# Reading an acidic, helical toxin surface with a nanobody, one substitution at a time

The surface this nanobody covers is mostly helical and rich in acidic side chains, with a tryptophan and a few loop residues along one side. It belongs to a type II toxin-antitoxin system VapC family toxin from the DPANN group, and the sequence shown may be one domain of it. VapC toxins are typically RNA-cutting enzymes.

Target sequence: MSVNKIVIDTDIFIDYLRGWPNAKSFFEKIESTHIFFSAVTEAEILSGKECSKPERIKGAFEILSRGTKIPVDNRIAKFSGYLRRTYDVEVVSDAIIAATALVMKAKLITRNLKDFKKIKEISVEAPY

Starting nanobody: QVQLVESGGGSVQAGGSLRLSCAASGNTEGRGPWGWFRQGPGKEREGVASIDPNGAGTYYTDSVKGRFTISQDNAKNTIYLQMNSLKPEDTAMYFCAGRDRGPRSGKLFGYKYYWGRGTQVTVSS

Here is the predicted structure of the unmutated complex.
Amino acid sequence: MSVNKIVIDTDIFIDYLRGWPNAKSFFEKIESTHIFFSAVTEAEILSGKECSKPERIKGAFEILSRGTKIPVDNRIAKFSGYLRRTYDVEVVSDAIIAATALVMKAKLITRNLKDFKKIKEISVEAPY
Amino acid sequence: QVQLVESGGGSVQAGGSLRLSCAASGNTEGRGPWGWFRQGPGKEREGVASIDPNGAGTYYTDSVKGRFTISQDNAKNTIYLQMNSLKPEDTAMYFCAGRDRGPRSGKLFGYKYYWGRGTQVTVSS
Repeated sequence: MSVNKIVIDTDIFIDYLRGWPNAKSFFEKIESTHIFFSAVTEAEILSGKECSKPERIKGAFEILSRGTKIPVDNRIAKFSGYLRRTYDVEVVSDAIIAATALVMKAKLITRNLKDFKKIKEISVEAPY
Repeated sequence: QVQLVESGGGSVQAGGSLRLSCAASGNTEGRGPWGWFRQGPGKEREGVASIDPNGAGTYYTDSVKGRFTISQDNAKNTIYLQMNSLKPEDTAMYFCAGRDRGPRSGKLFGYKYYWGRGTQVTVSS
């Protein structure tokens, strides 16, 4: 297996936190895989109104602790702008997540294939 | 707008069977329905079963494996839950659910799931 880096999109974490059985199965399947996620994904998760409750925010940090958070640094910011204008990526957070996968040379795991597959420079896969 | 409507709930003796249906109407855009959740008396809502949008995989919580089967009819935008060997602990309000794509598809950073109104399943001993 030549690819061992994956970047997890926000929607997969949210499915897990909301109790979807397929998301639980996915995270169990990749238990030994080193996972990455963008700092913007943390912001998106924490913006959920359930995170006003201490037990919910603790649960969010518990699942995020399984991976490495990637800051939106100067390199990722530049690639985000490039990807956004090149592929007409509508949502800036999508461009940031895609740029993170590009810089990390990682496969992007997301349910949102419609928006990400148009970005030719990244490898995209749905986990379920 | 997506609307989810469950049917097929009711009362049954332990060991019995029920089949739930959930039909979606409106523009789903991949938002569902893709799964079943339930909420028992005094309990939090929990996931029961889910199905991949393409039908390739089905997933179940441990307490229902081997007894419940999720299936779909994509032509009708409908999912089903066949519930066999029912136990009193399966008593709950059952909701079908679709899910939003994520915060980037809505106006808030919070995530929304689309829920039906639920259908009651009561299993007497």

Residues are numbered sequentially along each chain, so the nanobody numbers don't follow an antibody scheme. Poses and outcomes alike come from a computer model judging predicted interfaces; nothing here has been measured in a lab.

On the target, the acidic residues include D11, D15, E28, E44 and D94. W20, P21 and N22 form a less charged stretch, and R18 and R111 add positive charge. In the starting pose, the binder's W34 (CDR1), S50 (CDR2), A97 (CDR3) and framework F37 all touch W20. Y59 in CDR2 covers P21, N22 and S25. In CDR3, R99 pairs with D15, R104 with D94 and R101 with D115, while F109, Y111 and Y113 add aromatic contacts. Each round below changes the working design, meaning the best one so far.

## Round 1: R104I

This substitution replaces a positively charged CDR3 residue with a greasy one. It is predicted to bind more weakly, so the working design stays as it was. R104 forms a salt bridge with the target's D94, while I104 makes no lasting contact with the target. A likely reason is that isoleucine has no charge to offer an acidic partner.

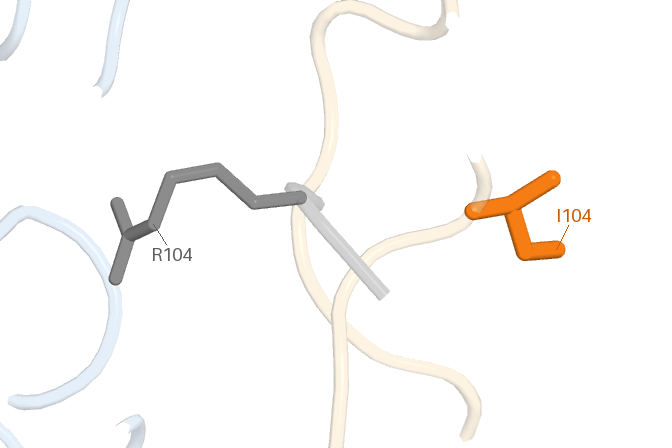
R104I in close-up, with the old side chain gray and the new one orange; target residues would be blue, but none is close enough to be drawn. Each close-up shows one of several predicted models, with close polar atoms joined by dashes; the description keeps to bonds found in a majority of the models.

## Round 2: Y59V + F109I + Y111G

Here three aromatic residues shrink together, one in CDR2 and two in CDR3. The trio is predicted to be strongly deleterious and is not carried forward. In the working design, Y59 lies against the target's P21, N22 and S25, F109 against E44 and S47, and Y111 against D11 and I14. With all three replaced, the model finds no placement it trusts. Losing so much aromatic surface at once probably hurts, but this round can't say which position matters most.

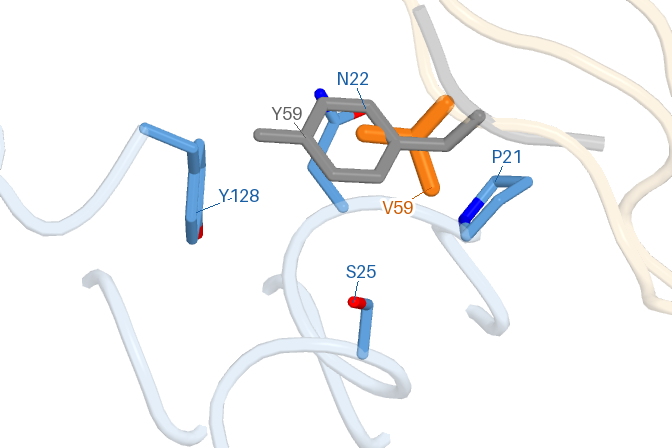
Y59V in close-up, with the target's P21, N22, S25 and Y128.

## Round 3: S50F

A small polar CDR2 residue becomes a large aromatic one. S50F ranks far lower, and the working design keeps its serine. S50 touches the target's W20, and its side chain hydrogen-bonds to the backbone of N22. F50 can't form that hydrogen bond, and no dependable pose emerges for it. Phenylalanine is also much bigger, so the likely problem is too much bulk in a place that suits a small side chain.

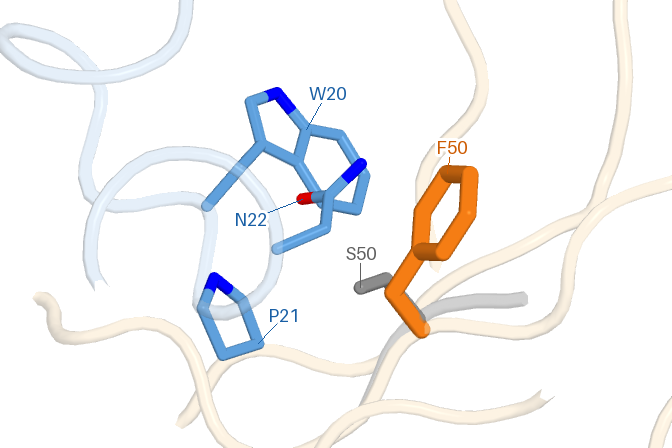
S50F in close-up, with the target's W20, P21 and N22.

## Round 4: Y59P

This round changes Y59 alone, swapping the CDR2 tyrosine for proline. The substitution is predicted to impair binding, and tyrosine stays. Y59 covers P21, N22 and S25 on the target, whereas the modelled position of P59 is too uncertain to read contacts from. Proline is smaller and has no aromatic ring, which probably leaves that stretch of the target less well covered.

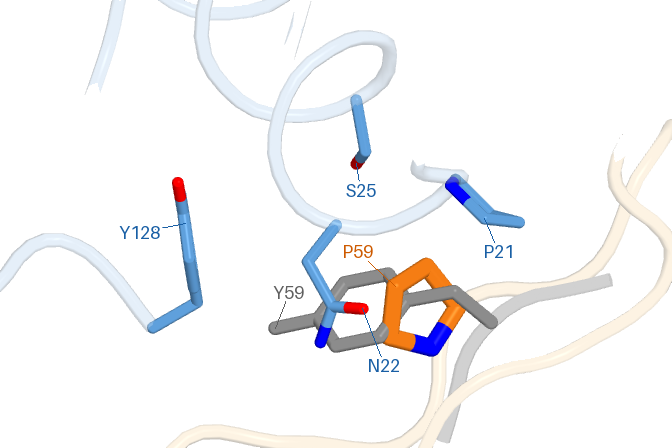
Y59P in close-up, with the target's P21, N22, S25 and Y128.

## Round 5: F109K

An aromatic CDR3 residue gives way to a positively charged one. The predicted effect is neutral, so the working design still carries F109. The contacts, however, change a good deal. F109 lies against the target's E44 and S47, while K109 stays against E44 and forms salt bridges with D9, E44 and D94. The binder's Y113 also picks up contact with I14. The new charge pairs probably make up for the lost aromatic surface without adding a net gain.

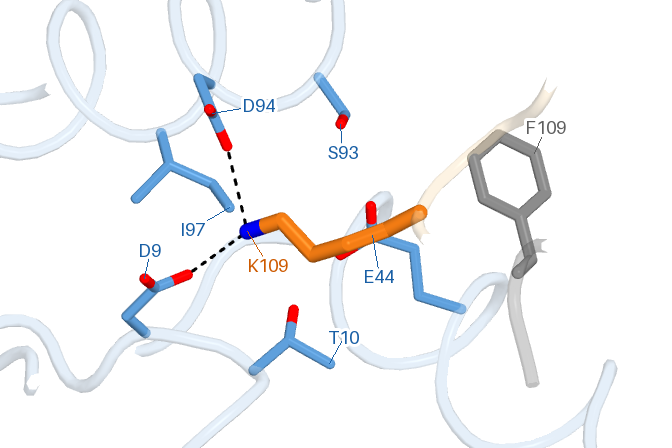
F109K in close-up, with the old binder laid onto the new pose and the target's D9, T10, E44, S93, D94 and I97.

## Round 6: S50Q + R104F

This pair lengthens the polar side chain at 50 in CDR2 and swaps the CDR3 arginine for an aromatic residue. Together they are predicted to bind far worse, and neither is kept. At stake are S50's contact with W20, its hydrogen bond to the backbone of N22, and R104's salt bridge with D94. The model has no confidence in where either new side chain goes. Q50 is polar but longer than serine, and F104 lacks arginine's charge. Either could be to blame, and the pair doesn't separate them.

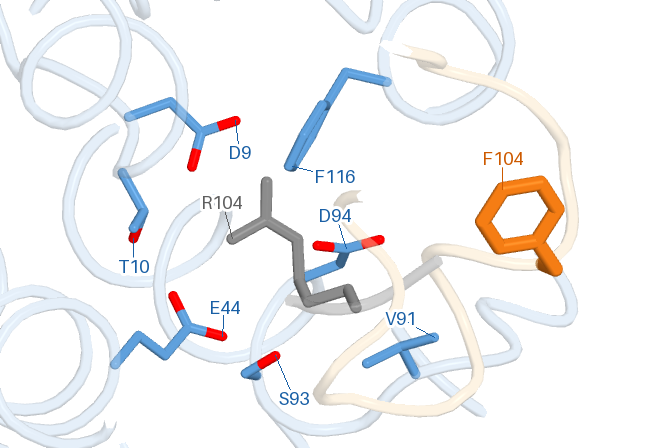
R104F in close-up, with the variant laid onto the earlier design's pose and the target's D9, T10, E44, V91, S93, D94 and F116.

## Round 7: W34M + R99N

A CDR1 tryptophan becomes methionine, and a CDR3 arginine becomes asparagine. The pair is predicted to improve binding, and both substitutions enter the working design. On paper they give up a lot: W34's contact with the target's W20 fades to a graze at M34, and R99's salt bridge with D15 disappears. But R99 also sat near the like-charged R111, and N99 hydrogen-bonds to R111 instead. Next door, the binder's P33 now touches R111 and Y128, although R101 comes close to R111. Easing the charge clash at 99 may help, but the two changes can't be credited separately.

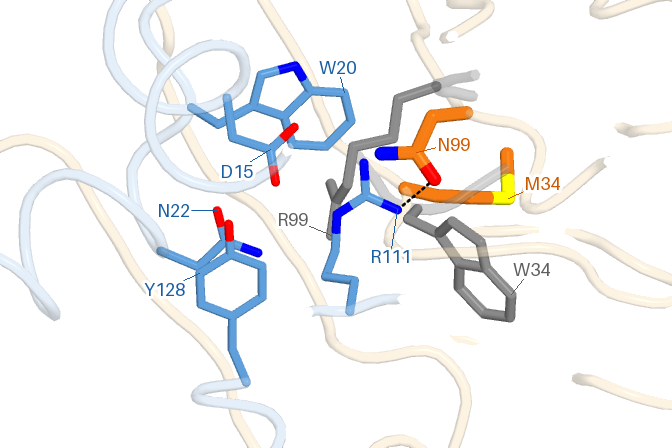
R99N and W34M in close-up, with the target's D15, W20, N22, R111 and Y128.

## Round 8: P33D + S105R + Y113Q

This set puts a negative charge in CDR1, a positive charge in CDR3, and glutamine in place of a CDR3 tyrosine. Together they are predicted to bind more tightly, and all three are carried forward.

P33 only lay against R111 and Y128. D33 forms a salt bridge with R111, hydrogen-bonds to N22 and touches W20, at the price of sitting near the like-charged D15. S105 had a hydrogen bond to the target's E90, which R105 upgrades to a salt bridge. Y113 gives up its hydrogen bonds to D15 and its contact with I14, while Q113 keeps R18 and W20 and adds a hydrogen bond to W20. Elsewhere, R101 now pairs with D15, D52 loses Y128, and N99 loses its hydrogen bond to R111. The likeliest gain is from charges placed opposite their opposites, though no single substitution is isolated.

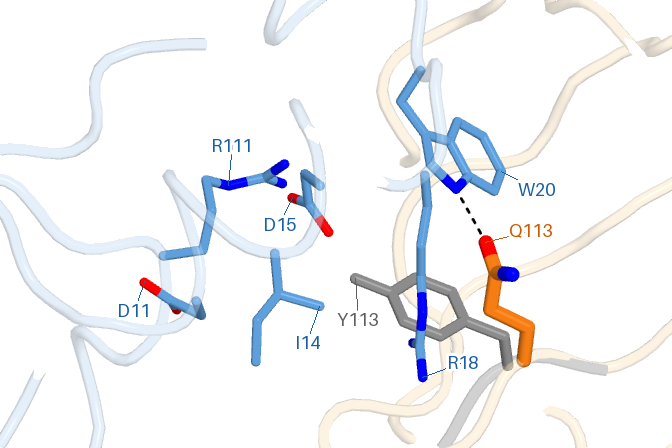
Y113Q in close-up, with the target's D11, I14, D15, R18, W20 and R111.

## Round 9: G110L

A single CDR3 glycine becomes leucine. It is predicted to be beneficial and joins the working design. G110 had no lasting contact with the target. L110 gains a hydrogen bond to R18, but through its backbone, not its new side chain. Leucine is less flexible than glycine, so it may help hold the loop in a useful shape; the contacts alone don't prove that.

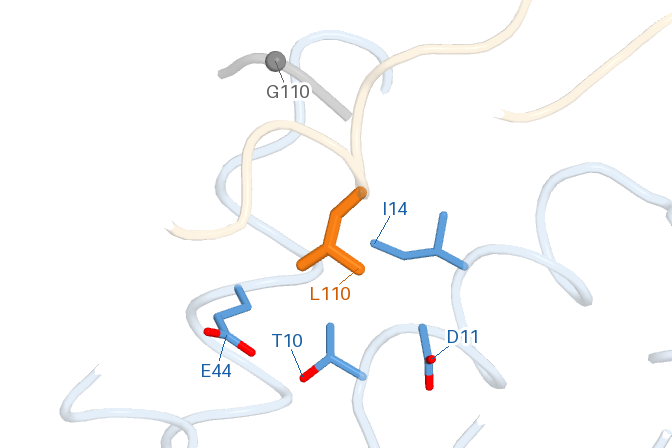
G110L in close-up, with the old binder laid onto the new pose and the target's T10, D11, I14 and E44.

## Round 10: G35L + G98Q

Two glycines, one in CDR1 and one in CDR3, gain side chains. The pair ranks far lower and is dropped. Both glycines only just reach the target's W20, and neither L35 nor Q98 gets a pose worth trusting. Added bulk beside W20 is the probable trouble, though either position could be responsible.

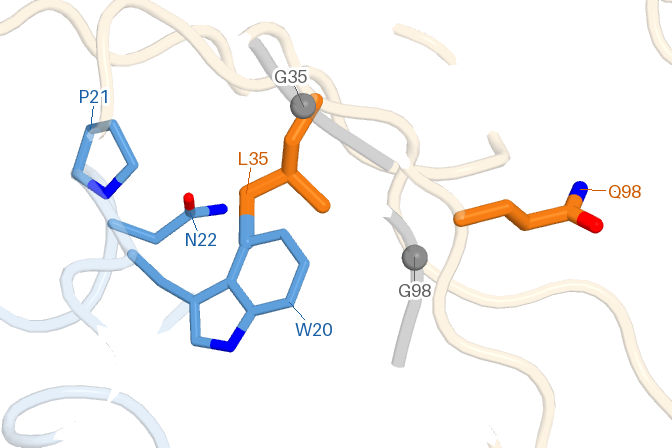
G35L and G98Q in close-up, with the target's W20, P21 and N22.

## Round 11: R104Y + K107R + K112L

Three basic CDR3 residues change, and only K107R keeps the positive charge. The trio is predicted to bind far more weakly, so the working design is unchanged. R104 pairs with the target's D94. K107 lies against E44 and V91 and forms salt bridges with E44 and D94, while K112 has no lasting contact. None of the three replacements is placed with confidence. Losing two positive charges near an acidic surface is a plausible cause, but the round doesn't isolate one.

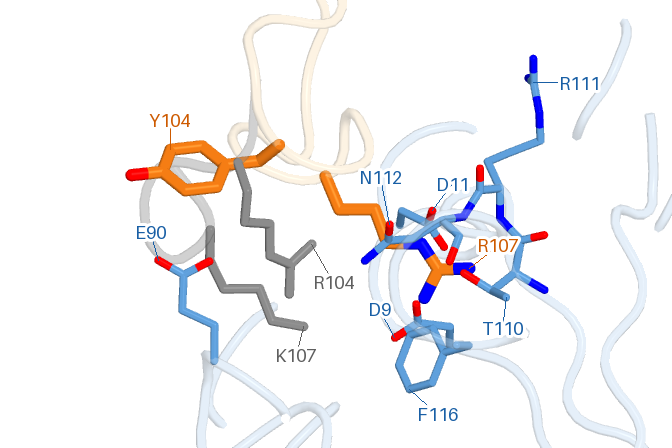
K107R and R104Y in close-up, with the variant laid onto the earlier design's pose and the target's D9, D11, E90, T110, R111, N112 and F116.

## Round 12: R104Y + Y111W + K112L

R104Y and K112L return, this time with a larger aromatic residue at 111 in CDR3. The combination is predicted to be strongly deleterious, and none of it is kept. Y104 loses the salt bridge with D94, and position 112 lacks a lasting contact before and after. Yet W111 keeps its backbone hydrogen bond to R18 and adds contact with I14, R18, I45 and G48, while K107 gains a salt bridge with D9. These contacts don't explain so large a drop.

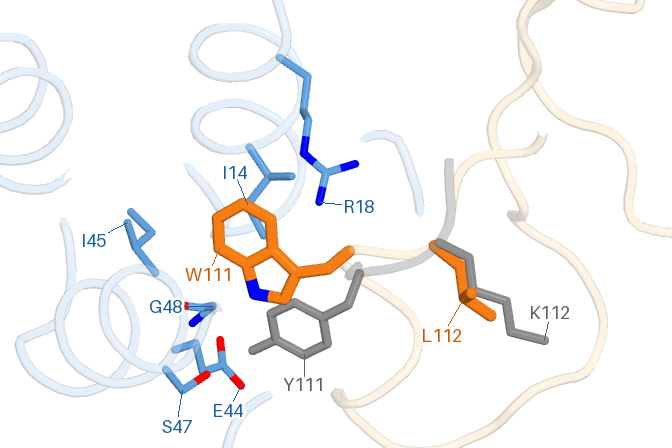
Y111W and K112L in close-up, with the target's I14, R18, E44, I45, S47 and G48.

## Round 13: G32M + P103S

One substitution falls in CDR1 and the other in CDR3. Predicted binding is essentially unchanged, and the working design stands. Neither position has a lasting target contact before or after. Around them, N99 gains a hydrogen bond to D15 and K107 a salt bridge with D9. In exchange, D33 loses its hydrogen bond to N22, Y111 its backbone hydrogen bond to R18, and Q113 its contact with W20. The gains and losses may simply cancel.

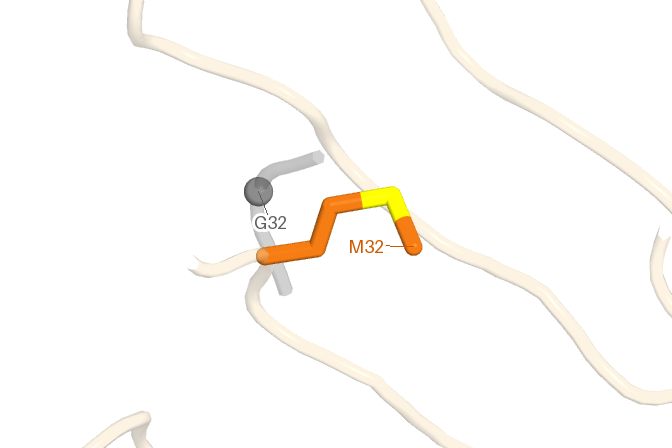
G32M in close-up, where no target residue is close enough to be drawn.

## Round 14: R104N

Arginine 104 in CDR3 now becomes a small, uncharged polar residue. The predicted effect is neutral, so R104 remains. Its salt bridge with D94 disappears and N104 finds no steady partner, yet the ranking hardly moves. That salt bridge probably contributes little here, and a polar side chain may be easier to leave in water than a greasy one.

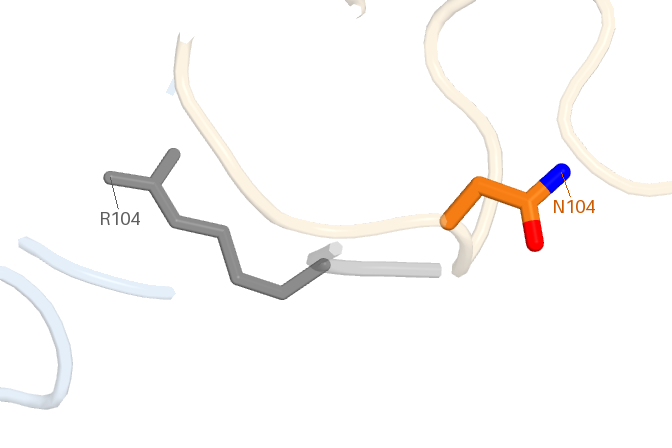
R104N in close-up, with the old binder laid onto the new pose and no target residue close enough to be drawn.

## Round 15: P53V + N99R

A CDR2 proline becomes valine, and arginine goes back in at 99 in CDR3. The pair is predicted to bind worse and is not adopted. P53 merely grazes R111, and V53 loses even that. N99 touches W20; R99 does too, and adds contact and a salt bridge with D15. Meanwhile D33 moves off W20 and away from the like-charged D15. The new salt bridge perhaps doesn't repay the disturbance around D33, though P53V may share the blame.

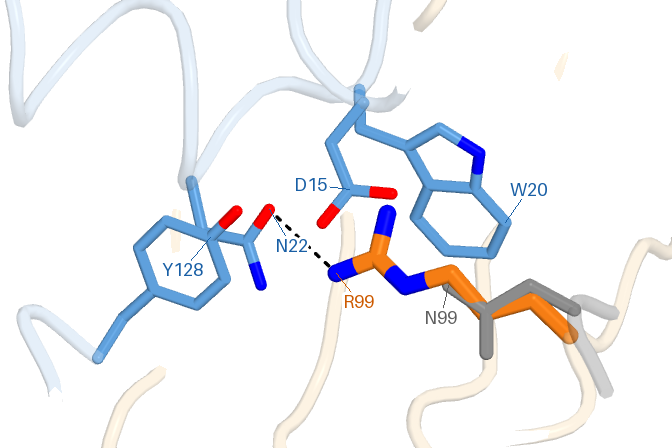
N99R in close-up, with the target's D15, W20, N22 and Y128.

## Round 16: D33E + Y59L

The CDR1 aspartate grows by one carbon, and the CDR2 tyrosine becomes leucine. The pair ranks far lower, leaving the working design intact. D33 pairs with R111, hydrogen-bonds to N22 and touches W20, while Y59 covers P21, N22 and Y128. Neither E33 nor L59 is modelled with any certainty. Leucine lacks tyrosine's ring and hydroxyl, a likely part of the loss, but the effect of E33 can't be separated.

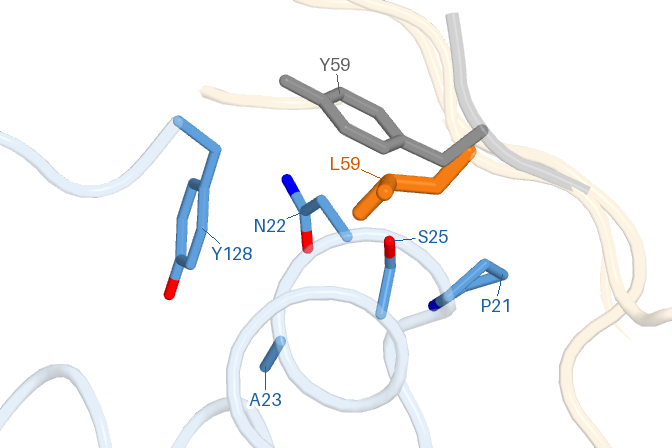
Y59L in close-up, with the variant laid onto the earlier design's pose and the target's P21, N22, A23, S25 and Y128.

## The final design

The best design is the one that stood after G110L. It carries P33D, W34M, R99N, S105R, G110L and Y113Q, and is predicted to bind far more tightly than the starting nanobody.

Final design: QVQLVESGGGSVQAGGSLRLSCAASGNTEGRGDMGWFRQGPGKEREGVASIDPNGAGTYYTDSVKGRFTISQDNAKNTIYLQMNSLKPEDTAMYFCAGNDRGPRRGKLFLYKQYWGRGTQVTVSS

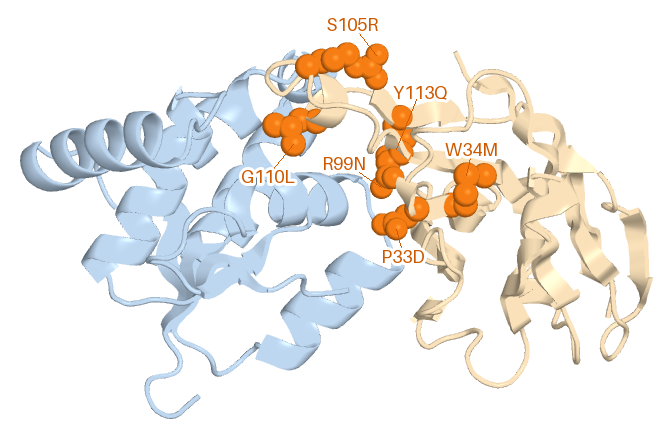
The whole final complex, with the target pale blue, the binder pale orange, and the side chains that differ from the start shown as orange spheres.

## What this target wants from a binder

The predictions favor a snug, mostly small-residue fit around the target's W20, P21 and N22. Position 50 wants a small polar side chain: serine holds the N22 backbone, phenylalanine alone fails badly, and glutamine fails in a pair. Position 59 wants tyrosine. Proline alone is worse, and valine and leucine both sit in failing combinations. Glycines 35 and 98 are best left alone, since enlarging both is costly.

Around that core, charge should be matched to its opposite. Aspartate at 33 suits R111 and N22, and basic residues at 101, 105 and 107 face D15, E90, and E44 with D94. The gain from D33 and R105 came as part of a set, so their individual shares are unknown. At 99, asparagine looks better than arginine in both directions tested, each time alongside another change.

Some positions are more forgiving. At 109, lysine matched phenylalanine in the starting design. At 104, asparagine does as well as arginine, isoleucine does worse, and aromatics appear only in failing combinations. Leucine at 110 is the one helpful change seen on its own. Glutamine at 113 is favored only as part of its set, and Y111 is safest kept, since both of its replacements came in failing groups.

What to avoid is bulk beside W20, loss of the ring at 59, and greasy side chains where the target is acidic. A new salt bridge is no guarantee either: the predictions favor one only when the contacts around it survive.